# Reviewing a minibinder against a hydrogenase maturation protease

The site on this hydrogenase maturation protease from Actinomycetota posed a mixed chemical problem. Hydrophobic side chains on its helices and loops lay among histidines and charged groups, so a binder had to cover nonpolar surface while accommodating the polar groups beside it.

Target sequence: MTVLVAGIGNVFLGDDAFGVEVVRRLAPADVPAGVEVADYGIRGIHLAYELLDGRYDTLVLVDAVPLGQRPGTLAVLDATGQVDVGAPGAVDAHAMSPDVVLAALRGLGGSVGRVLVVGCQPQVLAEGMGLSAPVRAAVERAVPLVLDVAREAAGPSSSTLAPSPGSQRRPVR

The starting design, a 63-residue helical minibinder: SDELREALKELAQSITAGQRPSASLGIVIAGRAAGMTDEEVLDAVDTFIEFYVEEMHERLRRQ

Structure prediction before any mutation:
Amino acid sequence: MTVLVAGIGNVFLGDDAFGVEVVRRLAPADVPAGVEVADYGIRGIHLAYELLDGRYDTLVLVDAVPLGQRPGTLAVLDATGQVDVGAPGAVDAHAMSPDVVLAALRGLGGSVGRVLVVGCQPQVLAEGMGLSAPVRAAVERAVPLVLDVAREAAGPSSSTLAPSPGSQRRPVR
Amino acid sequence: SDELREALKELAQSITAGQRPSASLGIVIAGRAAGMTDEEVLDAVDTFIEFYVEEMHERLRRQ
Repeated sequence: MTVLVAGIGNVFLGDDAFGVEVVRRLAPADVPAGVEVADYGIRGIHLAYELLDGRYDTLVLVDAVPLGQRPGTLAVLDATGQVDVGAPGAVDAHAMSPDVVLAALRGLGGSVGRVLVVGCQPQVLAEGMGLSAPVRAAVERAVPLVLDVAREAAGPSSSTLAPSPGSQRRPVR
Repeated sequence: SDELREALKELAQSITAGQRPSASLGIVIAGRAAGMTDEEVLDAVDTFIEFYVEEMHERLRRQ
């Protein structure tokens, strides 16, 4: 299982830099086997082209996402096959969003088997560089979370016996 | 090519805060419809991004 962790977002739009800041803080020594990490920033089109080769079973997008929660809230979302991520209408606030990457990939004739988003609720998306205090604090918590998500996705245990209807075993984070 | 480059510069300078990030996707769609290769499309997107980054640095410098 090969996993790509991609930081996306526009560093010129305040908290939209969240995903870029998280991936820049991932130490290479901490990155699990089978996981590649890249900072795509506002180059979502390049990410879409990279995914066309079919080398990755799972894409993990790290991005600021409108969750309808307090600023700095983190969530892991399964966006496989979805067009919109987060609350309705919030896509208009992003300079580069997961749905643009996935729409581009689809338009190029490609797909990825599993798409996860590690999202953070932003506070400020106005023109300006720098993270708001709650989002800056969330970056610290997001680093180990991204590593856990990537490690789970890269593991061979996807064939683990399902213990009950509905697959009740979920990571508690 | 000079005409394309200038159009991409004008596009990058027109982007405002909160605009959807569809400009790069728009470049891909239009370029493919015009018969551009993947390499040519990515070059155009890179050119747009270079102008956009330059414009954003200028806007923030004026603040």

The binder faced the site with its second and third helices. At each step, a script mutated the template, meaning the best design so far, and the variant was compared with it. All structures and outcomes here were computed, and they remain plausible predictions that no measurement has verified.

## 1. Val28Ile

Val28, on the binder's second helix, packed against the target's Ile45. With Val28Ile, the binder was predicted to underperform the template. Isoleucine reached the same partner and no new one, so its extra carbon may have crowded an already filled space. Valine stayed.

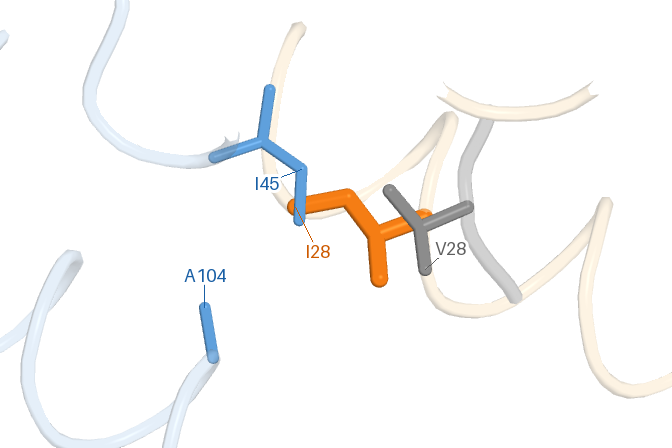
Val28Ile beside target Ile45 and Ala104, with the old side chain gray, the new one orange and target residues blue. Each close-up shows one of several predicted models, with close polar atoms joined by dashes; the description keeps to bonds found in a majority of the models.

## 2. Ala17Tyr and Ser24Trp

On the second helix, Ala17 grazed target Leu13 and Glu127, and Ser24 grazed target Ile45. With Ala17Tyr and Ser24Trp together, predicted binding moved downward, and both were dropped. Tyr17 packed on target Glu127, while Trp24 hydrogen-bonded to the backbone of target Ile42 and lay against Gly44, Ile45 and Val100. The added contacts did not explain the loss. One or both rings may have been too bulky.

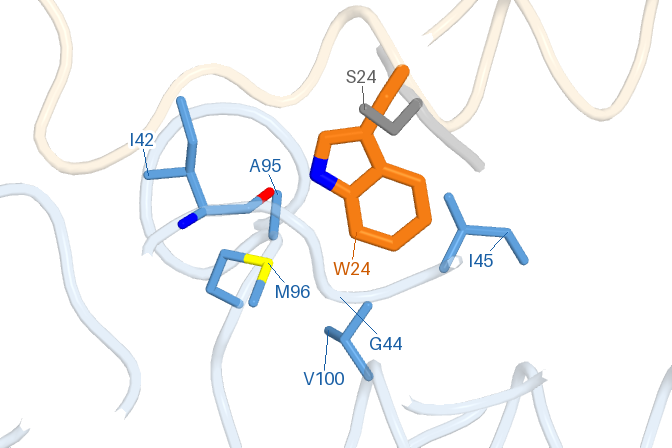
Ser24Trp with target Ile42, Gly44, Ile45 and Val100.

## 3. Asp46Phe

Asp46, on the binder's third helix, formed a salt bridge with target Arg43 and a hydrogen bond with target His46. The Asp46Phe variant's engagement with the target faded in the prediction. The ring rested on Arg43 but could make neither polar interaction, which probably cost more than new salt bridges from binder Arg20 to target Asp16 and Asp63 returned. Aspartate remained.

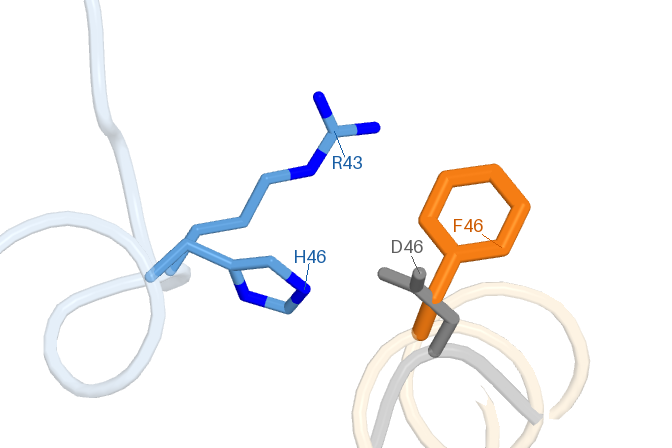
Asp46Phe with target Arg43 and His46.

## 4. Tyr52Trp

Tyr52, further along the third helix, hydrogen-bonded to target Asn10 and packed on target Ile42. Introducing Tyr52Trp impaired predicted binding. Tryptophan packed against Asn10, Phe12 and Ile42, but the hydrogen bond was gone. Tyrosine, which was retained, seemed better suited to offering both a ring and a hydroxyl to this partly polar patch.

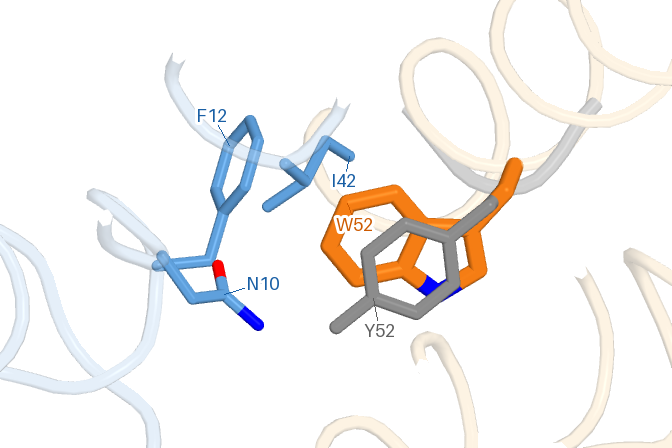
Tyr52Trp with target Asn10, Phe12 and Ile42.

## 5. Pro21Ala

Pro21, on the second helix, packed against target His94, Ala95, Met96 and Val100. The computed verdict on Pro21Ala was improved binding, and the variant became the template. Alanine only brushed target Ser97 and Val100, while binder Asp46 gained packing against target His46. Replacing a rigid proline with a helix-friendly residue may have let the binder settle more comfortably, despite the reduced local contact.

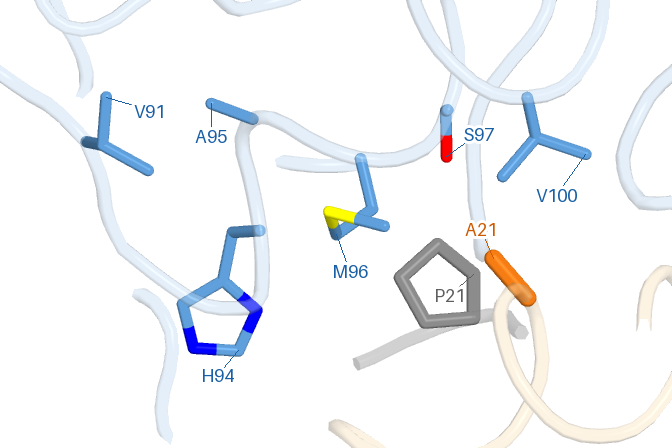
Pro21Ala with target His94, Ala95, Met96, Ser97 and Val100.

## 6. Leu25Gln

Leu25, a turn further along, rested on target Ala104. Leu25Gln was predicted to bind on a par with the template. Glutamine only skimmed target Ile45 and Val100, and packing loosened between binder Ala17 and target Leu13 and between binder Val45 and target Ile45. The leucine contact therefore appeared dispensable, but without a gain the template stood.

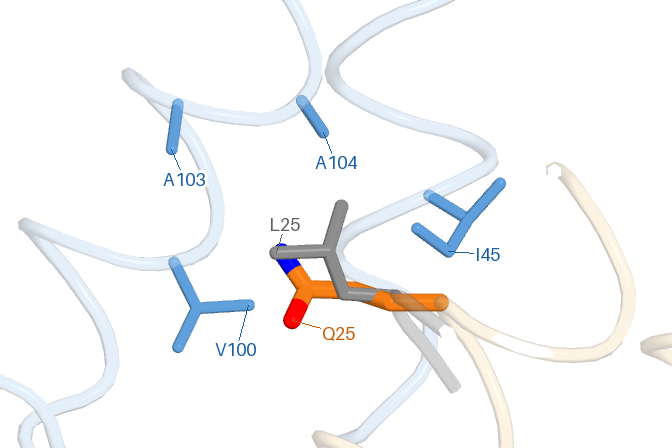
Leu25Gln with target Ile45, Val100, Ala103 and Ala104.

## 7. Arg32Lys and Asp46Lys

Arg32, on the second helix, packed on target Leu108, while Asp46 held target Arg43 and His46. With Arg32Lys and Asp46Lys, the modelled binder fell far below the template, and the pair was discarded. The binder shifted position, both lysines made only glancing contact, and its Leu25 left target Ala104. Placing a positive charge beside Arg43 was the likely cause, consistent with step 3, although Arg32Lys may have contributed.

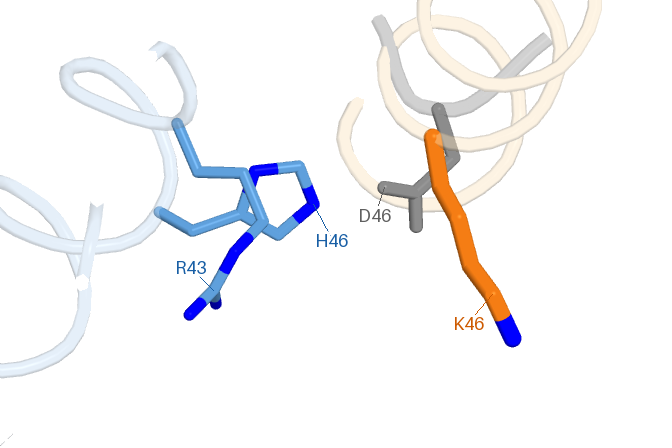
Asp46Lys with target Arg43 and His46.

## 8. Arg59Phe

Arg59, near the end of the third helix, formed a salt bridge with target Glu127. Arg59Phe sent predicted binding downward. Phenylalanine packed on the glutamate, and binder Leu60 gained contact with target Gly128. A nonpolar ring was presumably a poor replacement for the carboxylate's charged partner, and arginine stayed.

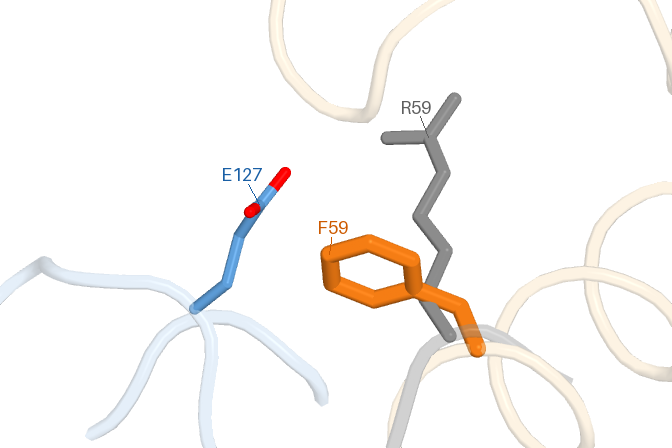
Arg59Phe with target Glu127.

## 9. Ile49Val

The binder's Ile49, in the middle of the third helix, packed on target Ile42 and Arg43. The Ile49Val variant's predicted engagement held steady. Valine kept both partners, and binder Leu42 picked up target Ile45. Either branched hydrophobic residue seemed sufficient here, and the template kept isoleucine.

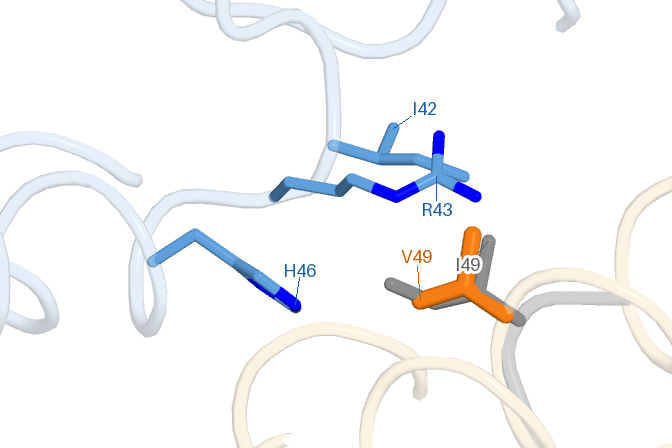
Ile49Val with target Ile42, Arg43 and His46.

## 10. Asp46Glu

Binder Asp46 still paired with target Arg43 and both hydrogen-bonded to and packed on target His46. Introducing Asp46Glu left predicted binding essentially unchanged, so it was not adopted. Glutamate preserved the salt bridge and the hydrogen bond. Alongside the phenylalanine and lysine variants, this suggested that the carboxylate mattered more than the length of its tether.

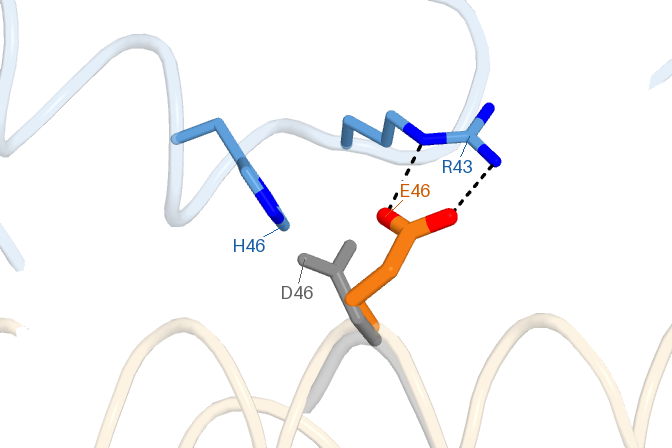
Asp46Glu with target Arg43 and His46.

## 11. Arg20Gln

Arg20, on the second helix, packed on target Ile42 and hydrogen-bonded to its backbone. The computed verdict on Arg20Gln was an improvement, making this the new template. Glutamine kept both interactions, while binder Ala17 lost its packing on target Leu13. These contacts did not account for the gain, though a neutral amide may have been easier to bury than a charged arginine.

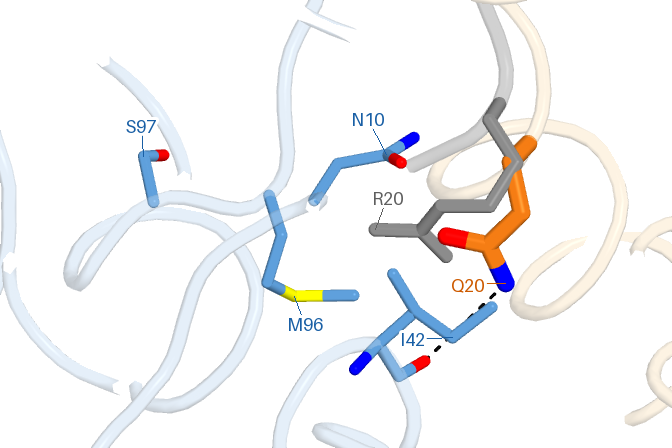
Arg20Gln with target Asn10, Ile42, Met96 and Ser97.

## 12. Val41Asp and His57Leu

On the third helix, Val41 lightly touched target Tyr49, and His57 packed on target Phe12. The variant with Val41Asp and His57Leu was likely to bind about as well as the template, and neither mutation was kept. Asp41 remained marginal, and Leu57 still covered Phe12. Binder Leu25 gained target Ile45, while binder Asp38 lost its hydrogen bond to target Tyr49. Both mutations may have been harmless, or their effects may have cancelled.

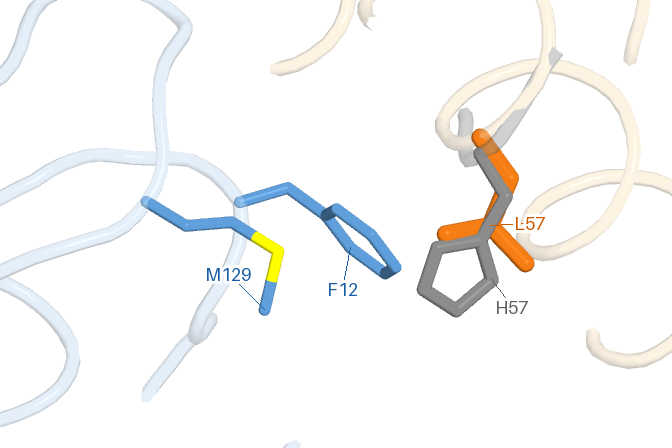
His57Leu with target Phe12 and Met129.

## 13. Val41Met and Leu42Asp

Binder Val41 sat at the fringe of target Tyr49, and its neighbour Leu42 packed on target His46 and Tyr49. With Val41Met and Leu42Asp, the binder underperformed the template in the model, so both were set aside. Met41 hardly reached Tyr49, Asp42 lost His46, and binder Asp38 again lost its hydrogen bond. A short, charged side chain probably covered the two rings poorly, though its effect was not isolated.

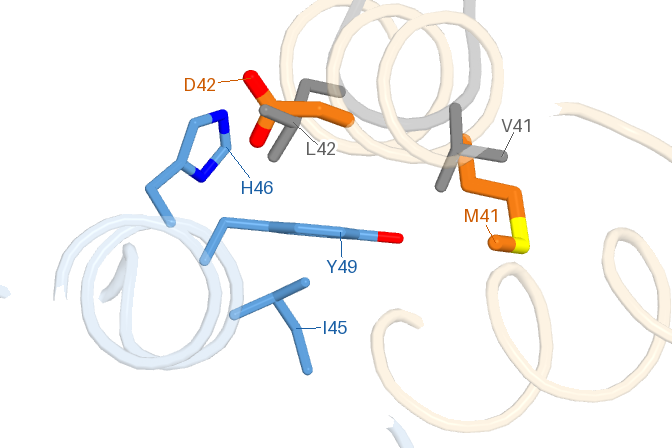
Leu42Asp and Val41Met with target Ile45, His46 and Tyr49.

## 14. Val41Ile

Val41Ile changed only that binder residue at the edge of target Tyr49. Predicted binding moved neither up nor down, and valine remained. Like aspartate and methionine, isoleucine made only slight contact with the ring, suggesting that this position contributed little.

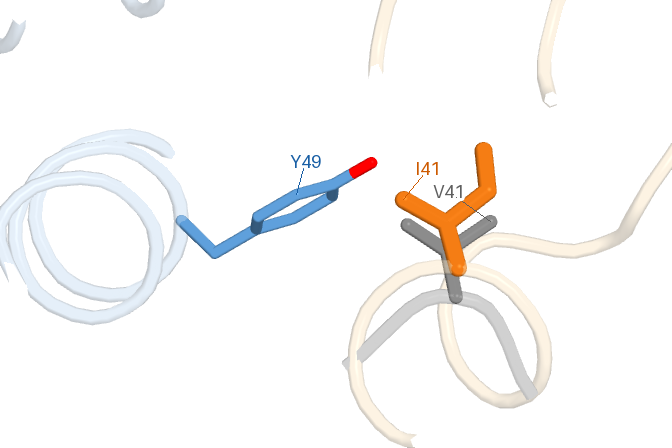
Val41Ile with target Tyr49.

## 15. Leu42Gln

Binder Leu42 lay across target His46 and Tyr49. The Leu42Gln variant's engagement was predicted to remain about level, and the template was unchanged. Glutamine packed on both rings and added a hydrogen bond to His46 involving the backbone. Polarity was thus apparently tolerated, and any penalty from aspartate in step 13 more likely reflected its charge or shorter reach.

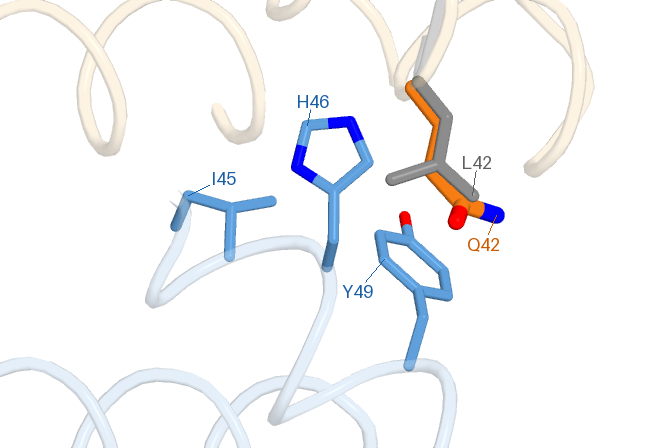
Leu42Gln with target Ile45, His46 and Tyr49.

## 16. Ser22Tyr and Ser24Ala

On the second helix, Ser22 had no consistent target contact, and Ser24 brushed target Ile45. Introducing Ser22Tyr and Ser24Ala improved predicted binding, and both entered the template. Tyr22 packed on target Val100, while Ala24 still only grazed Ile45. The ring may have covered exposed hydrophobic surface, and alanine may have steadied the helix without the bulk of the earlier tryptophan. Neither was tested alone, so the credit belonged to the pair.

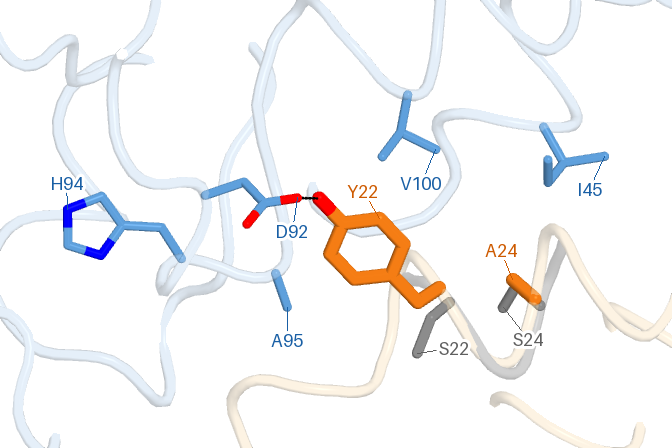
Ser22Tyr and Ser24Ala with target Ile45, His94, Ala95 and Val100.

## 17. Val53Met

Val53, on the third helix, packed on target Phe12. Val53Met gave a steady verdict for predicted binding and was not carried forward. Methionine met the same ring and found no further partner, so its extra length apparently added nothing.

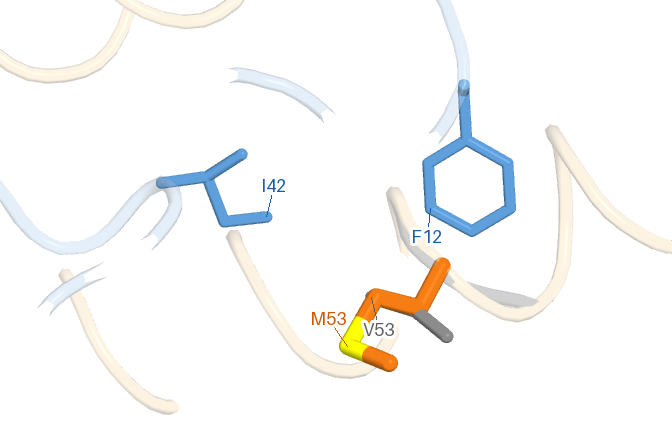
Val53Met with target Phe12 and Ile42.

## The resulting design

The best design came from step 16 and carried Arg20Gln, Pro21Ala, Ser22Tyr and Ser24Ala, all on the second helix. It was predicted to bind far better than the starting design, with a confidently modelled interface.

Final sequence: SDELREALKELAQSITAGQQAYAALGIVIAGRAAGMTDEEVLDAVDTFIEFYVEEMHERLRRQ

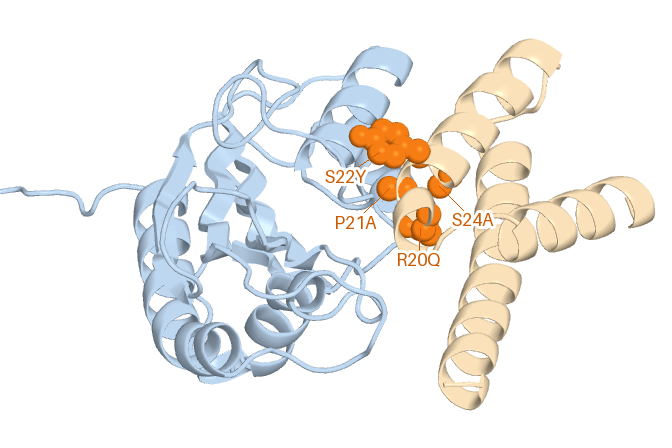
The final complex, with the target pale blue, the binder pale orange and the side chains that differ from the start shown as orange spheres.

## What the predictions favored

The clearest preferences were polar. The predictions favored a carboxylate, either aspartate or glutamate, at binder position 46 to meet target Arg43 and His46, and a tyrosine at 52 to hydrogen-bond with target Asn10. Arginine at binder position 59 fared better than phenylalanine, although its salt bridge to target Glu127 was not among the final design's contacts.

The surrounding packing was more forgiving. Binder position 49 accepted isoleucine or valine against target Ile42 and Arg43, and position 42 accepted leucine or glutamine against target His46 and Tyr49. Binder residues 52, 53, 56, 57 and 60 gathered around target Phe12, where lengthening residue 53 brought no predicted gain.

On the binder's second helix, the predictions favored glutamine at 20 for the backbone of target Ile42, alanine at 21, and tyrosine at 22 over target Val100 together with alanine at 24. Valine at 28 was preferred to isoleucine against target Ile45.

The predictions argued against trading a salt bridge or the Tyr52 hydroxyl for nonpolar bulk. On evidence from paired mutations only, they also disfavored lysine facing target Arg43, aspartate at binder position 42, and large rings at binder positions 17 and 24 together. Touching more of the target was not in itself a reliable route to stronger predicted binding.